# Mutational analysis of a nanobody designed against a Xanthobacter DUF2442 protein

The target is a DUF2442 domain-containing protein from Xanthobacter.

Target sequence: MDYEAAREQGEARLRGPRAESAFFDPACVRLVIRLTDGAVLELVPSDVQGLERATPAELAEIELEPFGLALHFPKLNADLYVPALAQGVFGSASWMADRARRRPPADL

Starting nanobody (VHH), numbered sequentially along the chain: QVQLQESGGGLVQAGGSLRLSCAASGNTSNIAVMGWYRQAPGKEREFVASIFDGGETNYADSVKGRFTISRDNAKNTVYLQMNSLKPEDTAVYYCAVLQLSGDSVLDAPSYWGQGTQVTVSS

In silico complex, binder last:
């Protein structure tokens, strides 16, 4: 969903949830995000645009500034909007479409 | 790239008022959130207030009822009206913005101003 469509839907989807904490678990290869609404997101970095070639060291440093609304990865210079991640938006529409075409047949 | 320029800081006596401004320039499309942080000497930087482009606001408990945030979307400028100032409000005040891309709501770069000093004397 693009920004203008989200604004027209009352903007609640853009205001939250925020992240309370986030860390990368290298043993499981998972980015773990605890949200202010109590939910926990567990994401595989290769499924997220901007993180797909990141090393564990690059993923290990995460800042929640500003406003708790973005994850900042200083070693990648990447910034991800938390409300978008919470709604299953992991990249631009074209990026997600291209990734779906390259995925194994489990999606058949 | 977004550049931020704060203004309006200064010295004021306790009980007084100041109005901070922060103007954004450069590629200012889709600035979703603008707001303020502050840092007092020897303390960590703390959130003060934020405002979404649709007008929703959020405030730190320590400033509620005394500070009012507003924004002019046409000028890409955020304001902080600070009333009933206390010595505890003395800090460098930093403007911050969060921008979203027009093709995706995922990429959310942020930008920070250089800060403006607010000093509240007793």
């Amino acid at each position: 969903m693009d920004y203008e469509a989200a604004r027209e839907q009352g903007e609640a989807r853009l205001r939250g949830p925020r992240a309370e904490s986030a860390f990368f678990d290298p043993a499981c290869v998972r980015l773990v995000i605890r949200l202010t609404d109590g939910a926990v997101l567990e994401l595989v970095p290769s499924d997220v645009q901007g993180l797909e070639r990141a090393t564990p060291a690059e993923l290990a440093e995460i800042e929640l500034e500003p406003f708790g609304l973005a994850l900042h990865f200083p070693k990648l210079n990447a910034d991800l909007y938390v409300p978008a991640l919470a709604q299953g938006v992991f990249g631009s529409a074209s990026w997600m479409a291209d990734r779906a075409r390259r995925r194994p047949p489990a999606d058949l | 790239q977004v550049q931020l320029q704060e203004s309006g800081g200064g010295l004021v006596q306790a009980g007084g008022s100041l109005r901070l401004s922060c103007a954004a320039s450069g590629n200012t499309s889709n600035i979703a959130v603008m707001g303020w942080y502050r840092q007092a000497p020897g303390k960590e930087r703390e959130f003060v207030a934020s405002i979404f482009d649709g007008g929703e606001t959020n405030y730190a408990d320590s400033v509620k009822g005394r500070f009012t945030i507003s924004r002019d979307n046409a000028k890409n400028t955020v304001y902080l009206q600070m009333n009933s100032l206390k010595p505890e409000d003395t800090a460098v005040y930093y403007c911050a913005v969060l921008q979203l891309s027009g093709d995706s709501v995922l990429d959310a770069p942020s930008y920070w101003g250089q800060g403006t000093q607010v000093t509240v004397s007793s």

All structures and binding outcomes described here are computed predictions, not measurements.

## 1. E56Y+L100D

With E56Y+L100D, predicted binding is much weaker than for the starting nanobody, which remains the running best. Originally, Glu56 in CDR2 forms a salt bridge with target Arg15, and Leu100 in CDR3 rests against target Tyr81. The mutant cannot be placed reliably on the target. Losing the charge pair or putting a carboxylate against an aromatic ring could each be responsible.

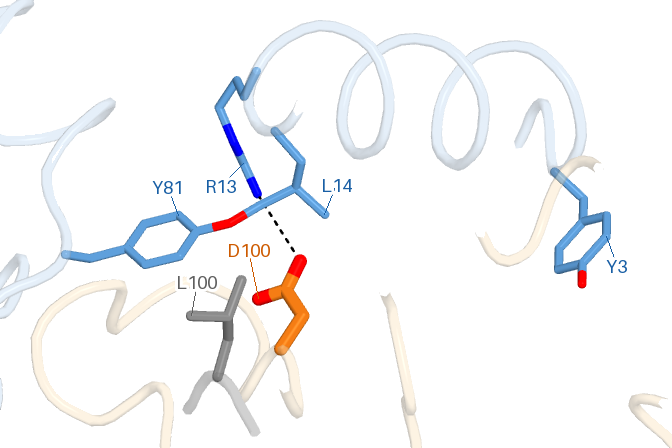
L100D, with the old side chain in gray, the new one in orange, and target Tyr3, Arg13, Leu14 and Tyr81 in blue. Each close-up shows one of several predicted models, with close polar atoms joined by dashes; the text counts only contacts that most of the models share.

## 2. F52R+V105I

F52R+V105I leaves predicted binding essentially unchanged and is not kept. In CDR2, Phe52 contacts target Leu14, Arg15 and Leu69, whereas arginine retains Leu69 and hydrogen-bonds to target Tyr81 and the Gly16 backbone. CDR3 residue 105 moves from target Tyr3 to Ala84. The new polar contacts may roughly offset the lost packing.

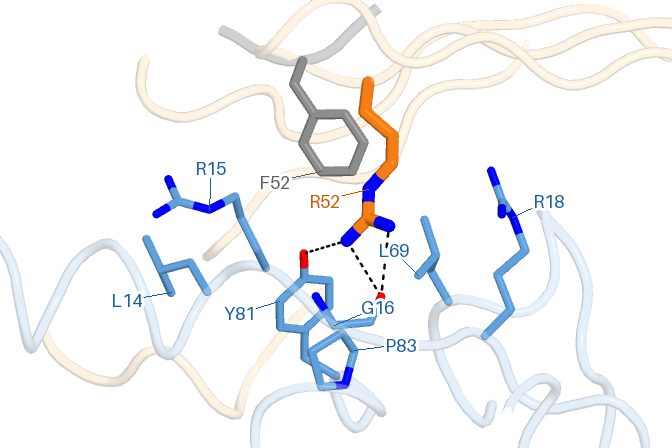
F52R among target Leu14, Arg15, Gly16, Leu69 and Tyr81.

## 3. D53S+L98V

D53S+L98V is computed to be strongly unfavorable. Ser53 removes a negative charge from beside target Glu11 but finds no stable partner. In CDR3, Leu98 spans target Pro66, Leu69 and Tyr81, while the shorter valine meets only Phe67. Reduced hydrophobic coverage is a plausible cost, although the two mutations are not separated.

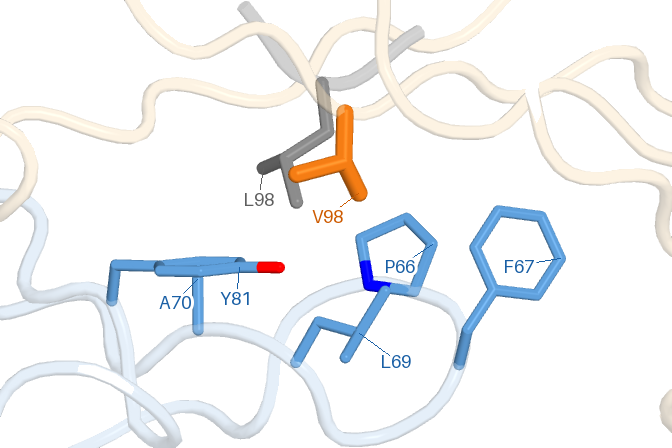
L98V with target Pro66, Phe67, Leu69 and Tyr81.

## 4. G35Q

The modelled interaction gets much weaker with G35Q. Gly35 in CDR1 lies at the edge of contact with target Phe67, and the glutamine mutant has no dependable binding orientation. A flexible, polar amide is probably a poor match for this nonpolar surface, where it would shed water with few hydrogen-bond partners in return.

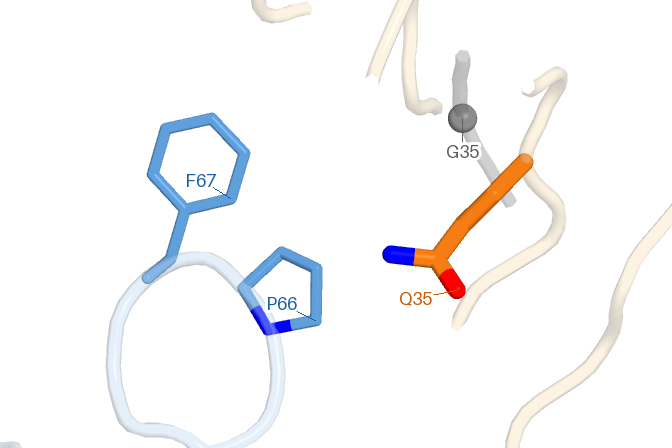
G35Q beside target Pro66 and Phe67.

## 5. D103E

Predicted binding is about the same with D103E, which is not adopted. Asp103 in CDR3 has no persistent target contact, and the longer glutamate only grazes target Ser92. This is consistent with a peripheral position that tolerates a substitution of the same charge.

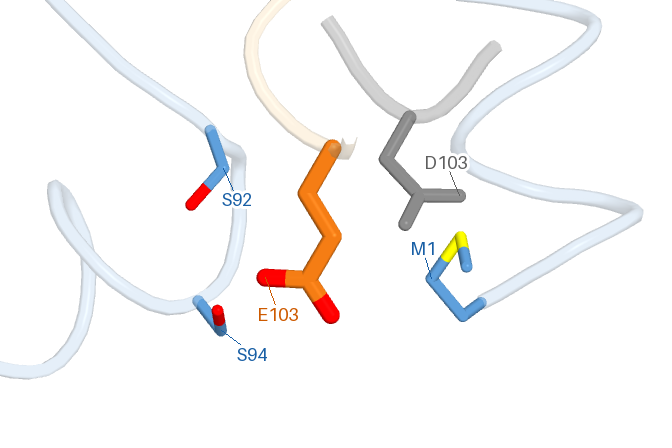
D103E with target Met1, Ser92 and Ser94.

## 6. F52R+S110D

F52R+S110D sharply reduces predicted binding. In the running best, Phe52 covers target Leu14, Arg15 and Leu69, and Ser110 in CDR3 sits against target Pro66; the mutant's placement is uncertain. Because Arg52 is tolerated in design 2, suspicion falls on Asp110, whose charge may be repelled by target Glu65, but that mutation is not tested alone.

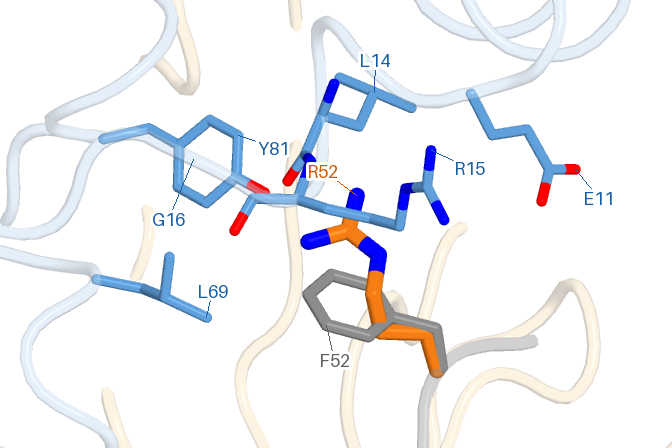
F52R superimposed on the earlier design's pose, with target Leu14, Arg15, Leu69 and Tyr81.

## 7. V33I

Predicted binding is weaker with V33I. Val33 in CDR1 contacts both Phe67 and Leu69 of the target, while isoleucine keeps only Phe67, which binder Leu98 now also touches. The added carbon appears to disturb the fit against this loop.

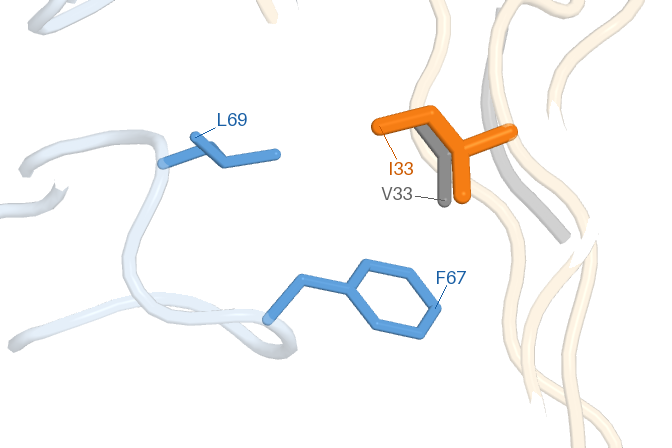
V33I next to target Phe67 and Leu69.

## 8. L106P+A108F

L106P+A108F makes the modelled interaction far weaker. In CDR3, Leu106 and Ala108 form main-chain hydrogen bonds with target Tyr81 and Asp79, respectively, and the leucine nestles among target Leu80, Leu85 and Phe90. No reliable complex emerges for the mutant. Proline lacks a backbone NH and phenylalanine adds bulk, so either could disrupt pairing with the target strand.

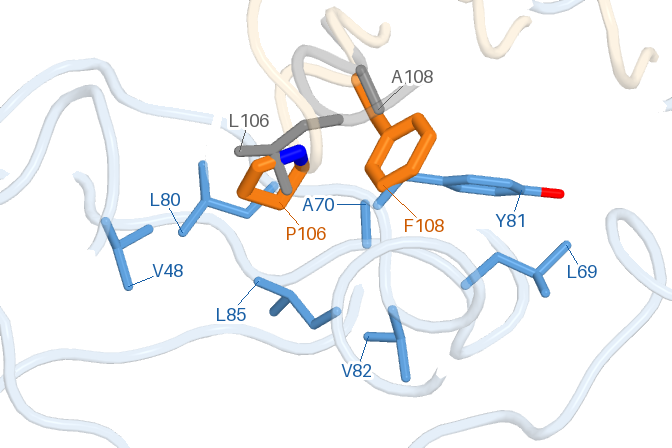
L106P+A108F superimposed on the earlier design's pose, with target Leu69, Leu80, Tyr81 and Leu85.

## 9. L100Y

On its own, L100Y greatly reduces predicted binding. The tyrosine leaves target Tyr81 for Arg7 and Gly10 on a target helix. Binder Leu106 loses both its packing with target Leu80 and its backbone bond to Tyr81, and binder Leu98 separates from target Pro66. Accommodating the ring seems to pull CDR3 away from the strand.

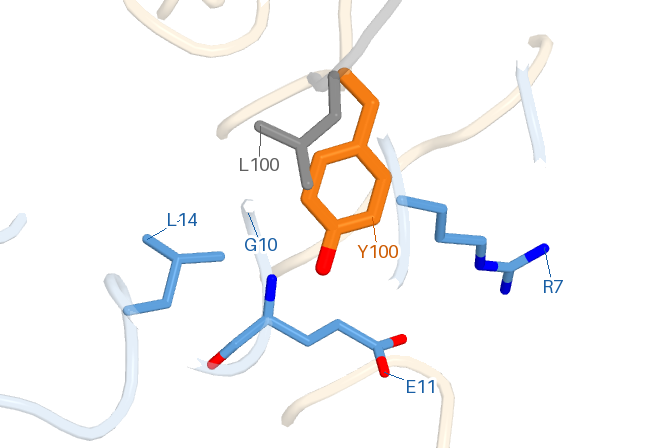
L100Y with target Arg7, Gly10, Glu11 and Leu14, the old binder overlaid on the new pose.

## 10. D53G+V97I

D53G+V97I is computed to be highly unfavorable. Binder Asp53 no longer sits near the like charge of target Glu11, which instead hydrogen-bonds to the backbone of binder Gly53 and Gly54. CDR3 residue 97 stays marginal, brushing target Pro66 and now Phe67. These contacts do not explain the loss.

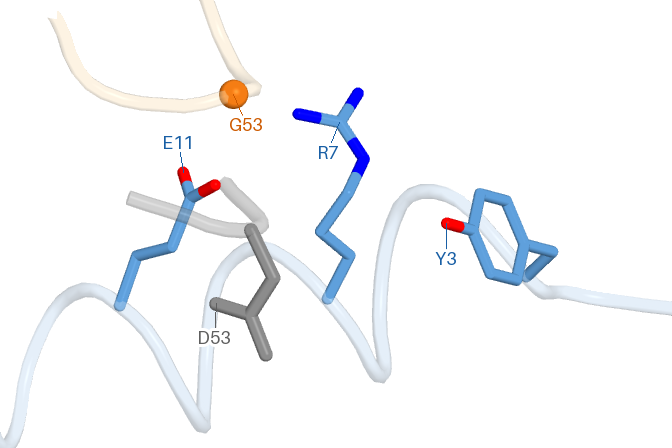
D53G with target Tyr3, Arg7 and Glu11.

## 11. A108P

Predicted binding is much weaker with A108P, so the starting nanobody is still the running best. Binder Ala108 touches target Tyr81 and pairs with the Asp79 backbone, whereas the mutant has no well-defined placement. Proline restricts the main chain and cannot donate a hydrogen bond, which suggests that the strand pairing here is important.

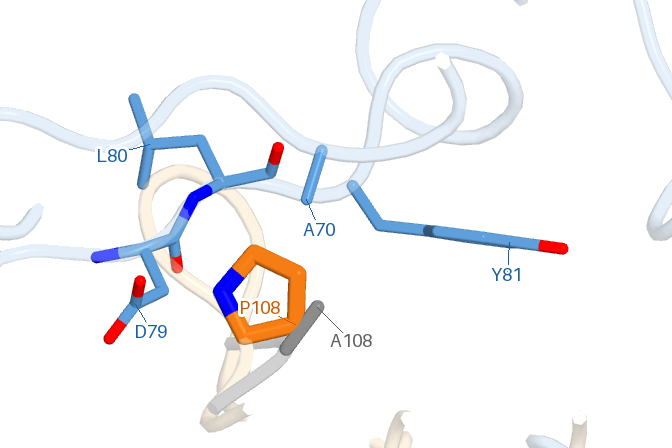
A108P superimposed on the earlier design's pose, with target Asp79, Leu80 and Tyr81.

## 12. S50M+P109R

S50M+P109R improves predicted binding and becomes the running best. Ser50 in CDR2 contacts only target Phe67, while methionine also reaches Arg18 and Leu69. In CDR3, Pro109 skims target Asp79, and arginine adds a faint contact with Asn77. Binder Leu98 gains target Ala70, and binder Ala108 shifts its packing from target Tyr81 to Asp79. Fuller nonpolar packing and a positive charge near that aspartate may both contribute.

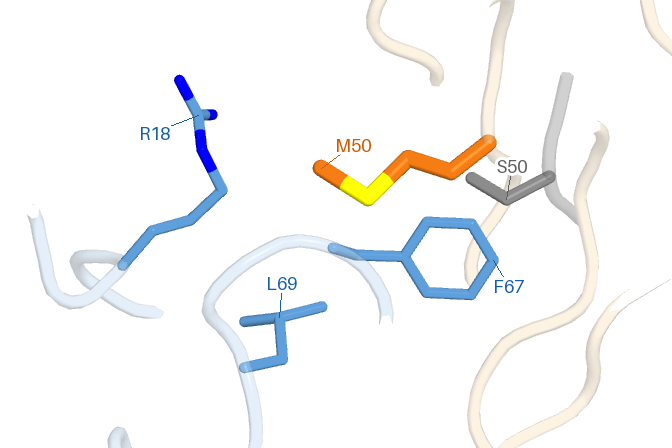
S50M with target Arg18, Phe67 and Leu69.

## 13. S104R

Added to the new running best, S104R reduces predicted binding. Ser104 in CDR3 lies against target Ser92, and arginine extends to Gln49 without hydrogen-bonding to it. Elsewhere, contacts present in the running best disappear: binder Asn30 and Asp53 lose target Tyr3, and Asp53 loses a salt bridge with target Arg7. The long, charged side chain may displace the target's N-terminal segment.

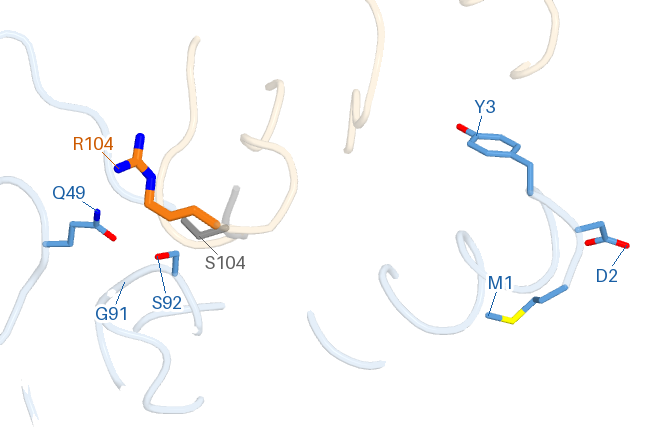
S104R with target Tyr3, Gln49, Gly91 and Ser92.

## 14. S104N

With S104N the modelled interaction gets stronger, and the mutation is carried forward. Asparagine keeps serine's contact with target Ser92, adds Gly91, and hydrogen-bonds to Gln49 and the Ser92 backbone. Binder Gly102 also gains a main-chain bond with target Tyr3, and binder Val105 gains target Met1 and Asp2. The compact, neutral side chain appears to fit these loops while helping neighboring CDR3 residues settle.

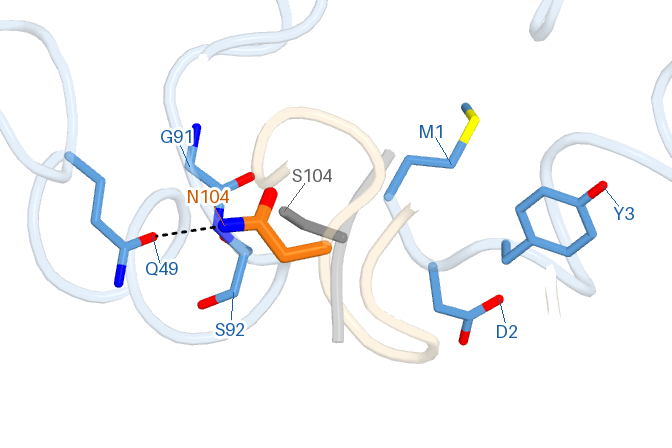
S104N with target Tyr3, Gln49, Gly91 and Ser92.

## 15. V105P

V105P is computed to be unfavorable. In the running best, Val105 lies along target Met1, Asp2 and Tyr3 and shares a backbone hydrogen bond with Met1. Proline contacts target Val89 instead, and binder Asn30 and Asp53 lose target Tyr3. Its constrained backbone probably loosens the hold on the target's N-terminus.

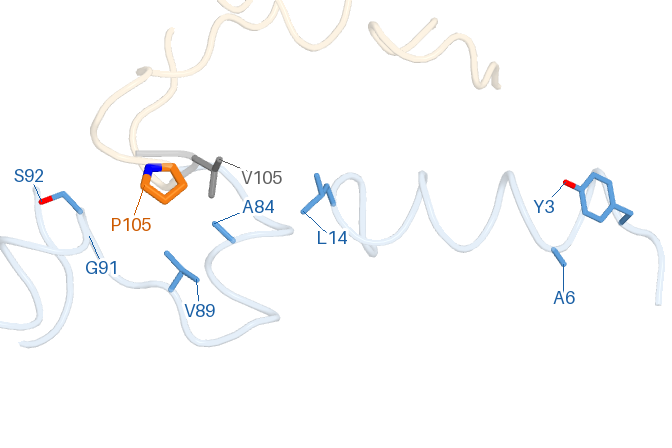
V105P with target Tyr3, Ala84, Val89 and Gly91.

## 16. F52W+S101Y

Predicted binding is greatly reduced by F52W+S101Y. Binder Trp52 keeps target Arg15 and Leu69 and adds Leu14, while CDR3 residue 101 gives up a faint contact with target Tyr3. Binder Met50 loses target Leu69, and binder Asn30 and Asp53 again lose target Tyr3. Either larger ring may unsettle the surrounding interface.

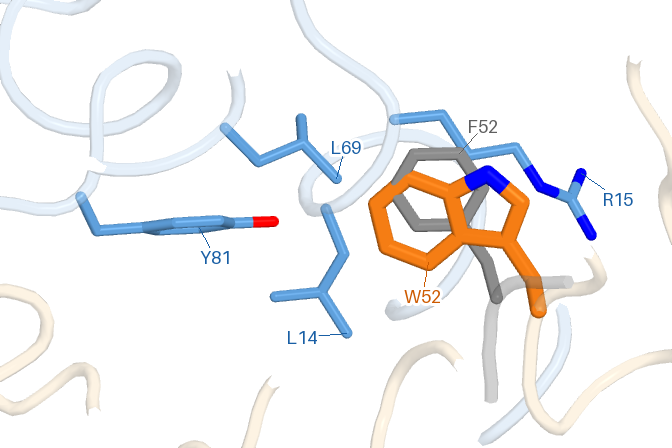
F52W among target Leu14, Arg15, Leu69 and Tyr81.

## 17. L100F+D103Q

L100F+D103Q gives much weaker predicted binding. Binder Leu100 bridges target Tyr3 and Tyr81, but phenylalanine retains only Tyr81. Binder residue 103 loses its glancing contacts, and the bond from binder Gly102 to target Tyr3 disappears. The result echoes design 9 and suggests that aromatics fit position 100 poorly, though D103Q may contribute.

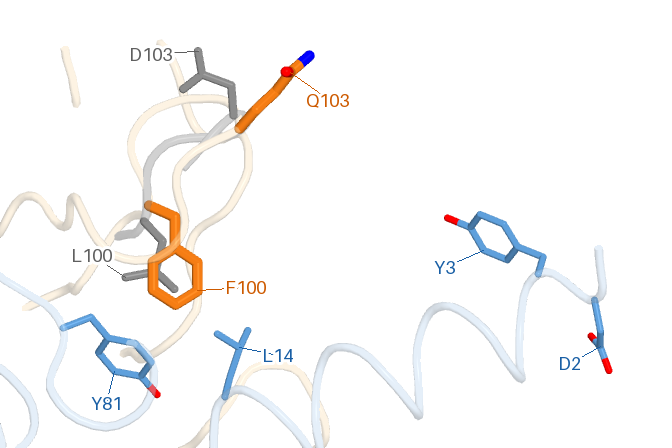
L100F+D103Q with target Asp2, Tyr3, Leu14 and Tyr81.

## 18. G35Y+D107F

G35Y+D107F is computed to be favorable, and both mutations join the running best. Binder Gly35 and Asp107 scarcely reach target Phe67 and Asp79, respectively. Now Tyr35 rests on target Pro66, and Phe107 lies against target Gln49, Gly50 and Leu80.

The nanobody also shifts: its Val33 leaves target Phe67 and Leu69, while its Met50, Phe52 and Glu56 gain target Leu14, Arg13 and Gln9, respectively. The rings plausibly supply packing where there was little, although neither can be credited alone. Position 35 can evidently hold a large residue in this arrangement, despite the glutamine result.

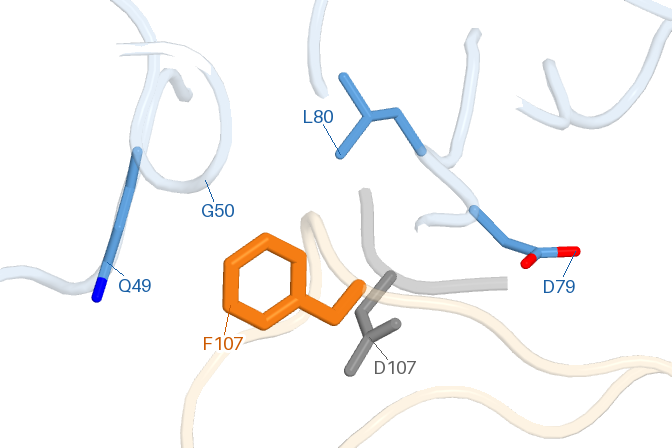
D107F with target Gln49, Gly50, Asp79 and Leu80.

## 19. N58M+N104L

Predicted binding is effectively unchanged by N58M+N104L, and the pair is not retained. In CDR2, Met58 keeps target Leu14 but lacks asparagine's hydrogen bond to the target Gly10 backbone. Binder residue 104 trades target Gln49, Gly91 and Ser92 for Val89 and Ala93, and binder Asp103 gains a bond to the target Ala93 backbone. These gains may balance the losses, implying that the asparagine hydrogen bonds are replaceable.

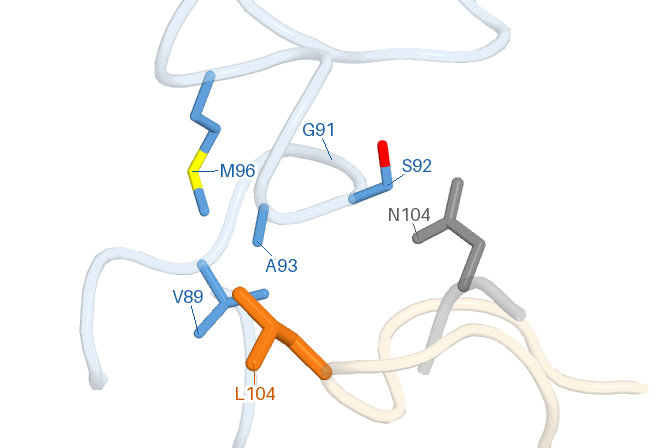
N104L with target Val89, Gly91, Ser92 and Ala93, the old binder overlaid on the new pose.

## Final design and interface preferences

Design 18 is the best overall and carries G35Y+S50M+S104N+D107F+P109R. Its predicted binding is much stronger than that of the starting nanobody, and its interface is modelled with confidence.

Final sequence: QVQLQESGGGLVQAGGSLRLSCAASGNTSNIAVMYWYRQAPGKEREFVAMIFDGGETNYADSVKGRFTISRDNAKNTVYLQMNSLKPEDTAVYYCAVLQLSGDNVLFARSYWGQGTQVTVSS

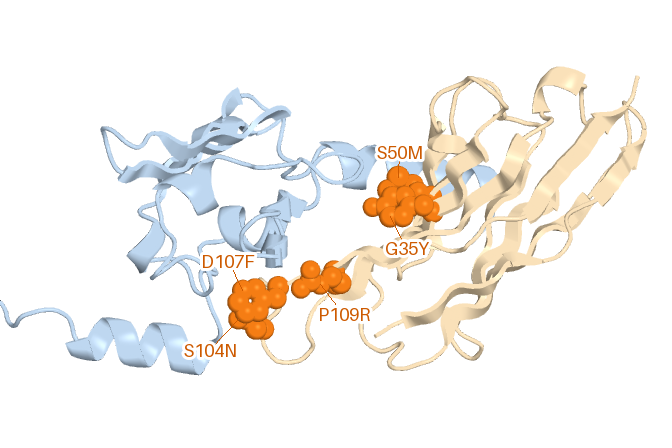
The final complex, with the target in pale blue, the binder in pale orange and side chains that differ from the start as orange spheres.

The predictions favor a CDR3 that pairs with the target strand, using the backbone of binder Leu106 and Ala108 to bond with target Tyr81 and Asp79. Leucine suits the surrounding hydrophobic sites: positions 98 and 100 against target Tyr81, and 106 among target Leu80, Leu85 and Phe90. Alongside them, the best design has an aromatic at 107 and an arginine at 109, which in the final model forms a salt bridge with target Asp79. Position 104 favors a medium-sized neutral residue, with asparagine the only gain shown by a single mutation.

The target's Pro66, Phe67 and Leu69 loop is best matched by aromatic and nonpolar side chains, supplied by binder Tyr35, Tyr37, Phe47, Met50 and Phe52. CDR2 also runs along the target helix, where binder Glu56 pairs with target Arg13.

The predictions disfavor proline at binder positions that make main-chain bonds (105, 108 and probably 106), glutamine at 35, arginine at 104, tyrosine at 100 and, in the original orientation, isoleucine at 33. Paired mutations also caution against phenylalanine at 100, aspartate at 100 or 110, shortening Leu98 and replacing Asp53. Added bulk appears most useful where it fills a sparse contact and leaves the strand pairing intact.